Client: The target is a bacterial Mur ligase-like protein: MIRRKLKEIEKMAKGFNLAEEYEEIYIEGISTDSRSIKKGQLFITLIGENFNGHNFLEKAIENGAIATLWAKSEPIPPLDFPIIARCRILQLA

The starting binder is this nanobody: DVQLVESGGGLVQPGGSLRLSCAASESIAGVNRLAWYRQGPGEQRELVAVIFRYGPTIYADSVKGRFTISRDNAKNMVYLLMSNLRPEDTAVYYCNRTPNAPWGQGTQVTVSS

This is the structural model for those sequences.
Amino acid sequence: MIRRKLKEIEKMAKGFNLAEEYEEIYIEGISTDSRSIKKGQLFITLIGENFNGHNFLEKAIENGAIATLWAKSEPIPPLDFPIIARCRILQLA
Amino acid sequence: DVQLVESGGGLVQPGGSLRLSCAASESIAGVNRLAWYRQGPGEQRELVAVIFRYGPTIYADSVKGRFTISRDNAKNMVYLLMSNLRPEDTAVYYCNRTPNAPWGQGTQVTVSS
């Protein structure tokens, strides 16, 4: 199980947009599949030829995600939720 | 803006339990995010727990497994159930939607033998 502070995730991803109050919050695992999210996980958005993970944030939250790693090129939702924006799109291989 | 009023603080012994309440002036059913914060003596205010509209909860690592945030949309209430209290949990506790919204008076929790 991956356990990391959100501010470390932001640093590792060379990201931004994380509200200061969330910096010391730990995620307990990661997932790229919104349907298999477990409570406390970070949802990582991926983009492939016929798939855009950014369309599934609401489902990921409903299943227990507490934060997301989001491509800055996608519209950042106006949502009071921990969103780490990053410059690089993560591709589904 | 929704006014939030904290209550339920008091003096408790280490290992004890206490339930804090936060009464909202308007409906909270549509409010995406509600949170408890605390500020200890000489310290900055810190996030303690968050509850989102869809049910997910976030806890500070220092309280995880001991504190439970909940919301009762029908009663316009947010709760913080604190168990196995420690002296370091001594603080003024605040309920708020976001750190940019006006802060209430808070409720004092003192954990001391």

Consultant: All the structures and binding effects we discuss are computed predictions, not measurements.

Client: Before I order binder Arg33 to Gly with Val50 to Ile, numbering sequentially along each chain, does the pair hurt binding?

Consultant: Yes, predicted binding suffers badly. In CDR1, Arg33 forms a salt bridge with target Glu21, hydrogen-bonds to Tyr22 and rests against Asp80, while Val50 in CDR2 only grazes target Tyr22. The mutant has no reliable placement. Losing arginine's contacts is a plausible cause, but neither substitution is isolated.

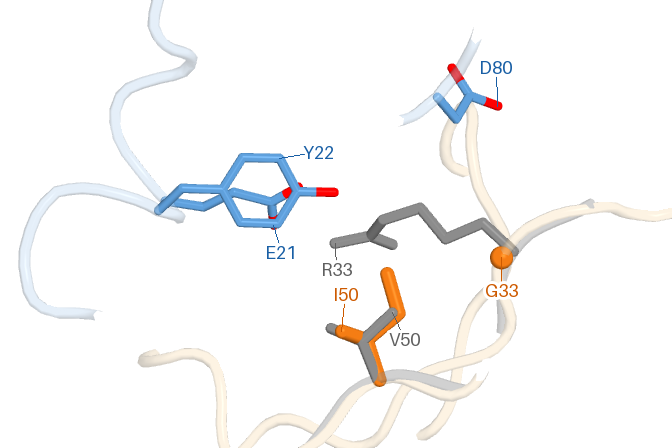
Arg33 to Gly and Val50 to Ile are overlaid on the parent pose, with old side chains gray, new ones orange, and target Glu21, Tyr22 and Asp80 blue. Dashes in these pictures mark polar contacts in a single prediction; the text goes by what most predictions agree on, which may be fewer bonds.

Client: Does Arg33 to Ile with Phe52 to Ile disrupt association?

Consultant: Yes, modelled association is severely disrupted, with no convincing arrangement. Isoleucine cannot reproduce Arg33's polar bonds, and may fit poorly where Phe52's ring meets target Phe81 and Pro82. The starting design remains the parent sequence.

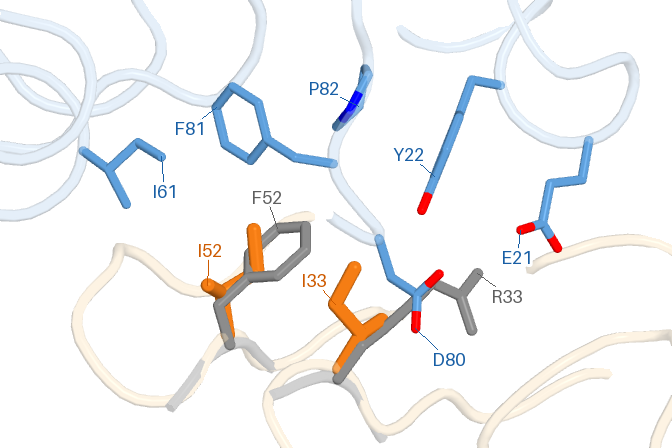
Arg33 to Ile and Phe52 to Ile are overlaid on the parent pose near target Glu21, Tyr22, Phe81 and Pro82.

Client: Say whether Tyr54 to Lys raises binding.

Consultant: It does, in the prediction. In CDR2, Tyr54 hydrogen-bonds to Glu58 and leans on Ile61 of a target helix. Lysine keeps touching Ile61 and forms salt bridges with Glu58 and Glu62, so positive charge apparently suits this acidic patch. This becomes the parent sequence.

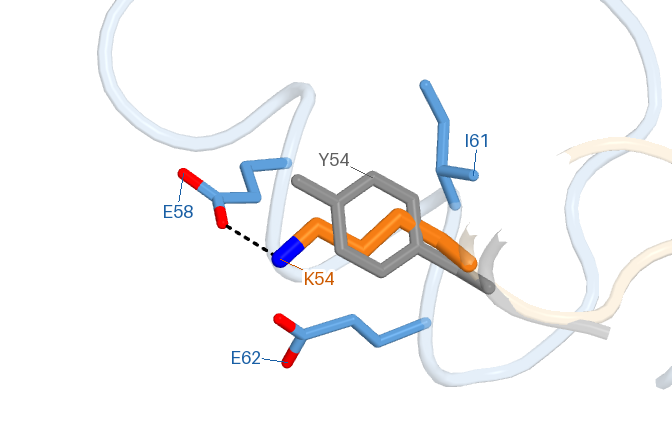
Tyr54 to Lys appears with target Glu58, Ile61 and Glu62.

Client: How does the Asn32 to Arg mutant compare with the parent sequence?

Consultant: It is predicted to bind far more weakly. Asn32 in CDR1 hydrogen-bonds to the backbone of target Asp80, in a loop. Arginine yields no dependable pose, perhaps because its long, charged side chain cannot recreate that geometry.

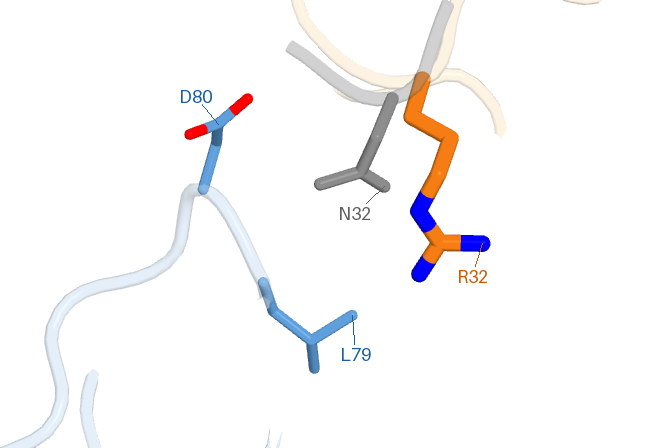
Asn32 to Arg appears with target Leu79 and Asp80.

Client: Before Lys54 to His goes on the order sheet, does it hurt binding?

Consultant: Yes, expected binding falls sharply, and the placement becomes uncertain. Histidine is shorter and mostly uncharged, so it probably cannot sustain the salt bridges to target Glu58 and Glu62.

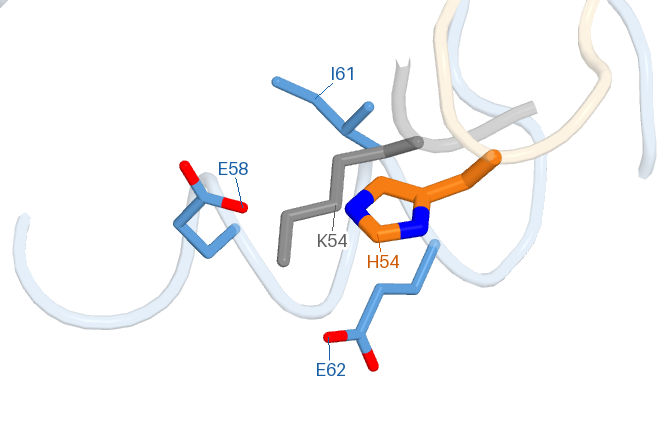
Lys54 to His is shown beside target Glu58, Ile61 and Glu62.

Client: Does Pro99 to Leu disrupt association?

Consultant: Yes, predicted association weakens. Either residue at this CDR3 position sits against target Glu21, so the contacts don't explain the loss.

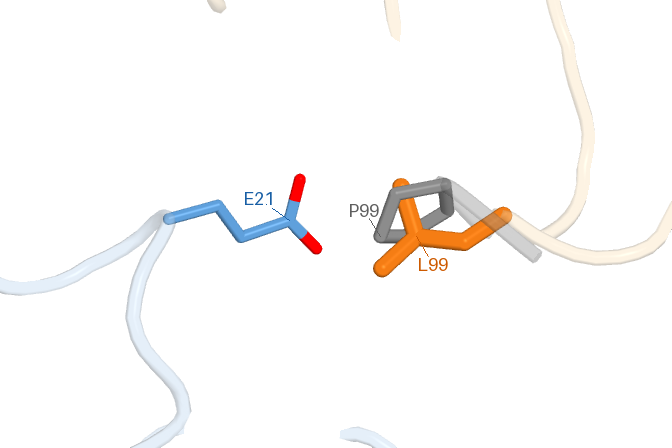
Pro99 to Leu is shown beside target Glu21.

Client: Tell me whether Thr57 to Ile raises binding.

Consultant: It doesn't; it lowers computed binding. Both side chains merely brush target Ile66 from CDR2. Elsewhere, binder Phe52 gains contact with target Asp80, but Asn32 loses its hydrogen bond there, and Lys54 loses its packing with target Ile61 and salt bridge to Glu62. The cost seems indirect.

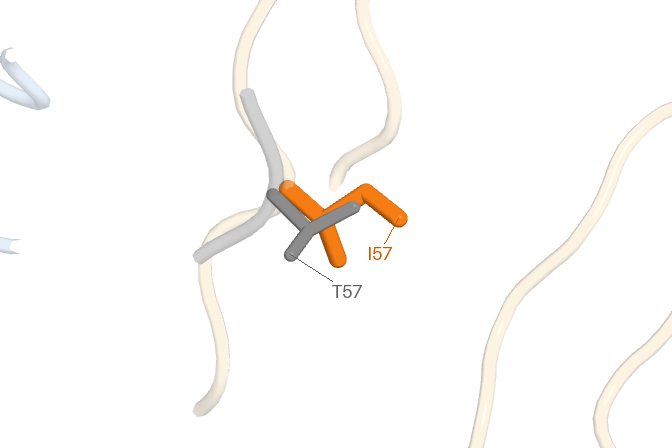
Thr57 to Ile is shown with no target residue near enough to draw.

Client: Describe how the Val50 to Phe mutant binds.

Consultant: Far more weakly than the parent sequence, by prediction. Valine hardly reaches target Tyr22, and phenylalanine gives no credible complex, possibly because the ring crowds the interface. The parent sequence still carries only Tyr54 to Lys.

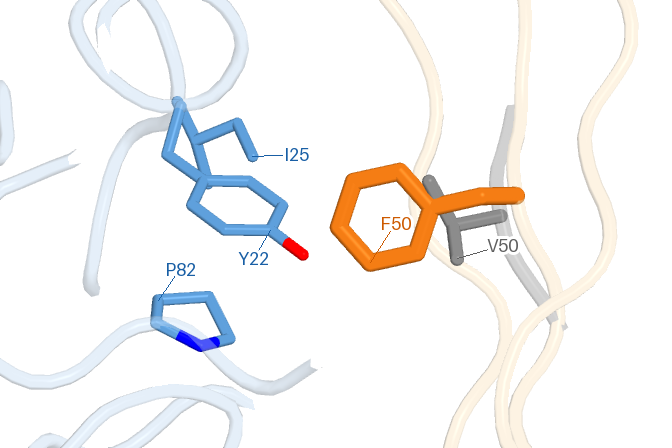
Val50 to Phe appears with target Tyr22, Ile25 and Pro82.

Client: If I order Arg33 to Lys, does binding suffer?

Consultant: No, predicted binding actually improves. Lysine preserves the contacts with target Glu21, Tyr22 and Asp80, and adds a salt bridge to Asp80. Its compact charged tip may fit better between the acids. This substitution carries forward.

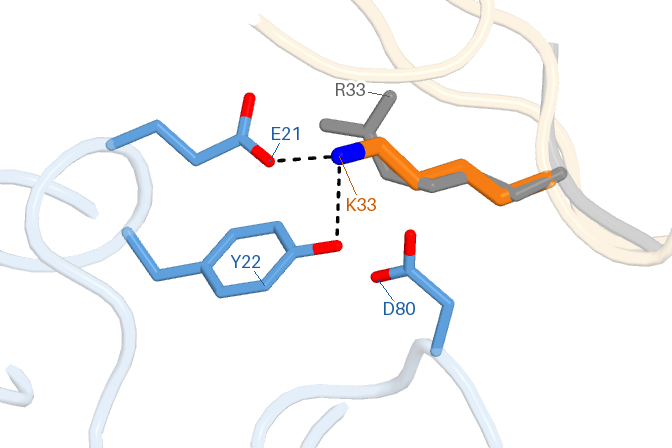
Arg33 to Lys appears with target Glu21, Tyr22 and Asp80.

Client: Does Asn32 to Ile with Lys33 to His disrupt association?

Consultant: Yes, computed association deteriorates greatly, leaving no trustworthy pose. Isoleucine's side chain cannot hydrogen-bond to the target's Asp80 backbone, and histidine is unlikely to keep the salt bridges to Glu21 and Asp80. Either could be responsible.

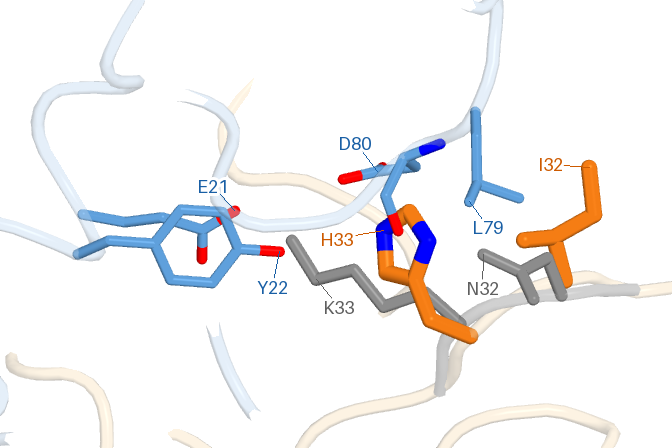
Asn32 to Ile and Lys33 to His are overlaid on the parent pose near target Glu21, Tyr22, Leu79 and Asp80.

Client: Say whether Asn32 to Arg with Lys54 to Asn raises binding.

Consultant: It doesn't; predicted binding drops steeply, with no clear placement. Arg32 is already unfavorable alone, and Asn54 removes the charge that pairs with target Glu58 in this parent sequence, though its share of the loss is unknown.

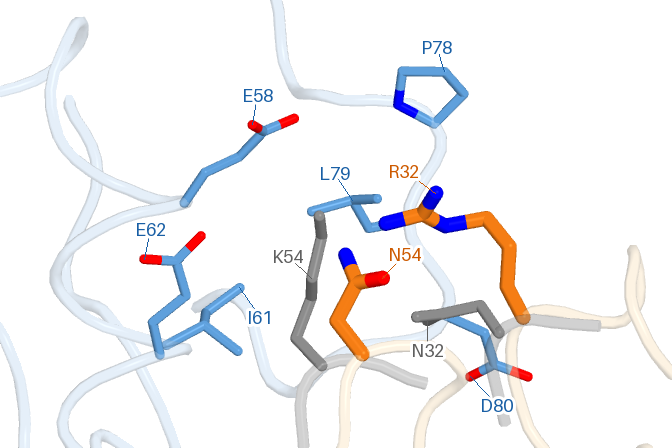
Asn32 to Arg and Lys54 to Asn appear with target Glu58, Glu62, Leu79 and Asp80.

Client: How does Asn32 to Trp with Tyr59 to Phe compare with the parent sequence?

Consultant: It is expected to bind more tightly. Tryptophan retains the hydrogen bond to the target's Asp80 backbone and lies against Leu79 and Asp80. Position 59 in CDR2 skims target Ile25 either way. Binder Pro56 gains contact with target Gly64 and Ile66, while Phe52 loses target Pro82. Tryptophan's broad ring may help, but the substitutions aren't separated. Both join the parent sequence.

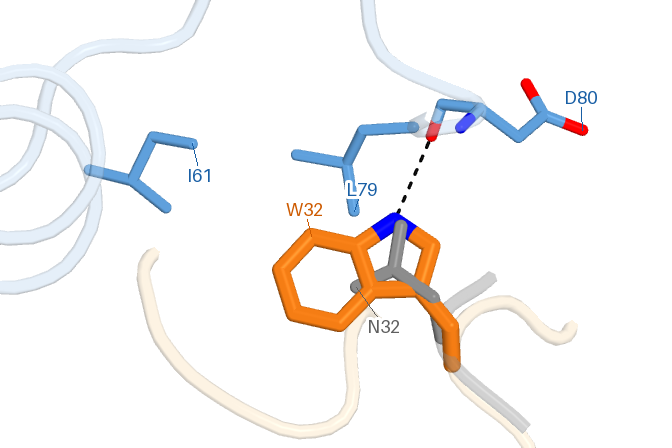
Asn32 to Trp is shown beside target Ile61, Leu79 and Asp80.

Client: Before I order Phe52 to His with Ile58 to Phe, does that hurt binding?

Consultant: Yes, modelled binding suffers heavily, and no reliable complex emerges. Phe52 touches target Phe81, while Ile58, also in CDR2, nestles among target Ile25, Ile66 and Pro82. Added polarity at 52 or bulk at 58 could spoil this hydrophobic fit.

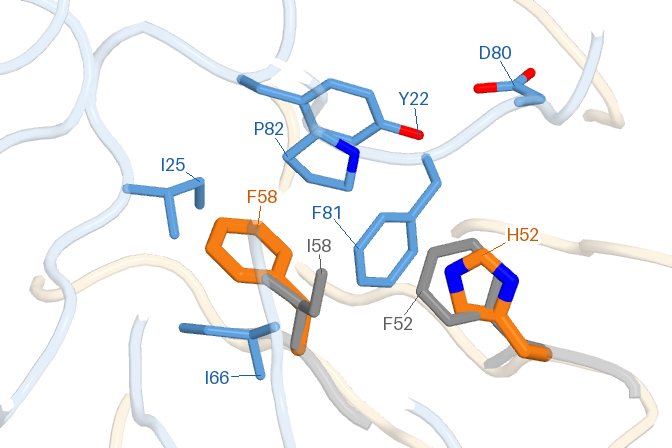
Phe52 to His and Ile58 to Phe are overlaid on the parent pose near target Ile25, Ile66, Phe81 and Pro82.

Client: Does Thr98 to Lys with Pro99 to Lys disrupt association?

Consultant: No, association is predicted to improve, though the contacts don't explain why. In CDR3, Thr98 grazes target Asp80, whereas Lys98 has no lasting partner. Pro99 rests on target Glu21, whereas Lys99 only brushes Glu20 and Glu21. Binder Pro56 also loses target Gly64 and Ile66. Longer-range attraction to the acidic surface is one possibility. Both lysines carry forward.

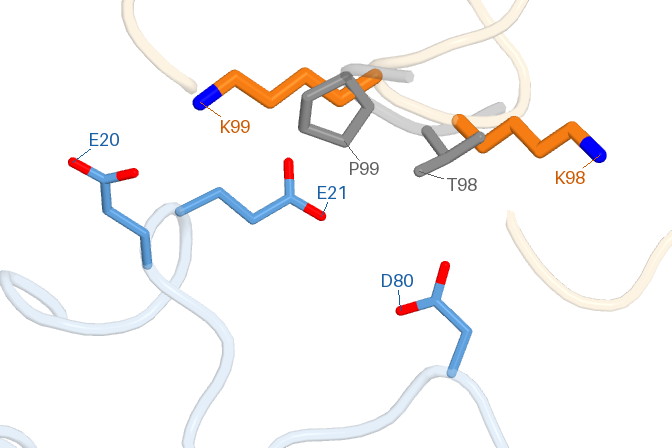
Thr98 to Lys and Pro99 to Lys appear with target Glu20, Glu21 and Asp80.

Client: Tell me whether Phe52 to Val with Thr57 to Phe raises binding.

Consultant: It doesn't; computed binding is much lower. Val52 gives up target Phe81 and scarcely reaches Ile61. Phe57 has no consistent contact in place of threonine's light touch on target Ile66, although binder Pro56 regains target Gly64. Lost aromatic packing may matter, but either substitution could contribute.

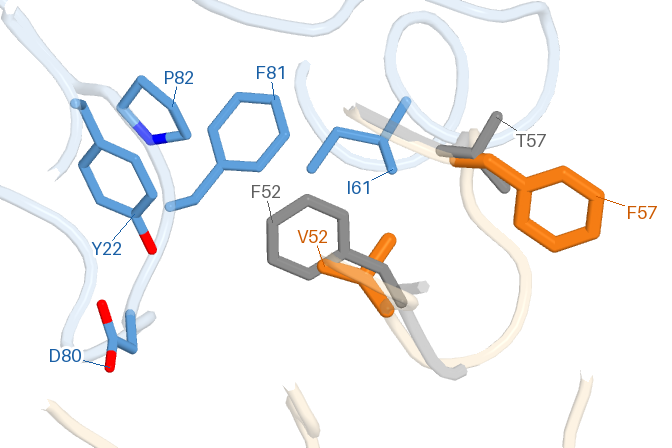
Phe52 to Val and Thr57 to Phe appear with target Ile61, Phe81 and Pro82.

Client: Describe how Lys54 to Ser with Ile58 to Phe compares with the parent sequence.

Consultant: Predicted binding is far weaker, with no settled pose. Serine cannot form salt bridges with target Glu58 and Glu62, and phenylalanine may crowd Ile25, Ile66 and Pro82. Neither substitution is kept.

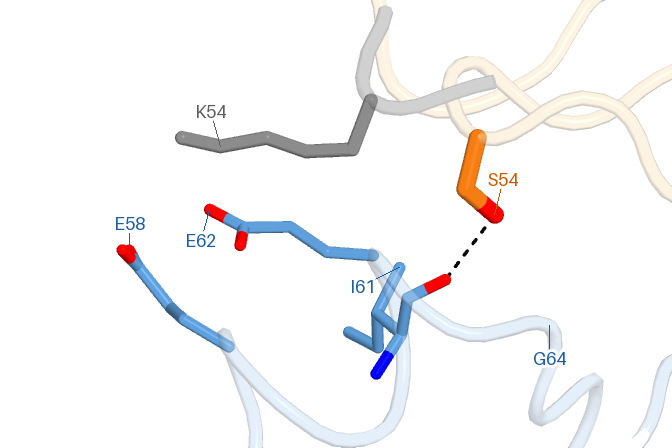
Lys54 to Ser is shown beside target Glu58, Ile61, Glu62 and Gly64.

Client: Which design comes out best?

Consultant: The one combining Asn32 to Trp, Arg33 to Lys, Tyr54 to Lys, Tyr59 to Phe, Thr98 to Lys and Pro99 to Lys. It is predicted to bind far better than the start, with a confidently modelled interface: DVQLVESGGGLVQPGGSLRLSCAASESIAGVWKLAWYRQGPGEQRELVAVIFRKGPTIFADSVKGRFTISRDNAKNMVYLLMSNLRPEDTAVYYCNRKKNAPWGQGTQVTVSS

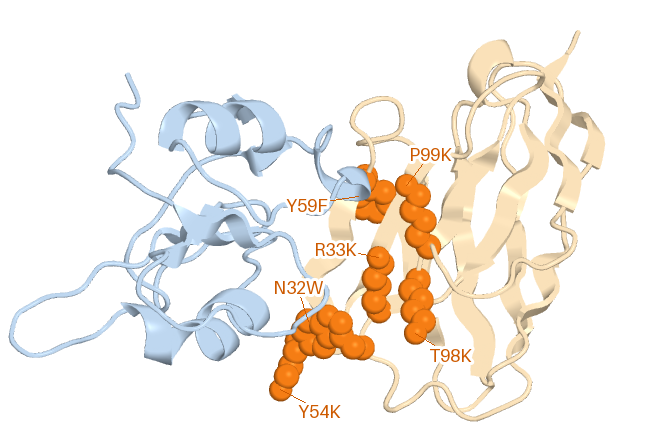
The final complex shows the target in pale blue and the binder in pale orange, with substituted side chains as orange spheres.

Client: What does this target want from a binder?

Consultant: The predictions favor positive charge around a hydrophobic center. Lysine suits binder position 33, facing target Glu21 and Asp80, and position 54, facing Glu58 and Glu62. Lysines at 98 and 99 are favored as a pair, without firm contacts. At 32, the favored residues hydrogen-bond to the target's Asp80 backbone, with tryptophan, seen only alongside Phe59, adding packing.

In the center, the favored designs keep Phe52 against target Phe81, Pro56 against Ile61, and Ile58 among Ile25, Ile66 and Pro82. The framework contributes too, though it is never varied: binder Tyr37 and Leu47 meet target Glu21 and Tyr22, and binder Asp61 and Lys64 pair with target Arg3 and Glu28.

The predictions argue against binder Arg32, Phe50 and His54 and, less strongly, Ile57 and Leu99. Removing the charge at 33 or replacing Phe52 or Ile58 also looks risky, although that evidence comes only from combined substitutions.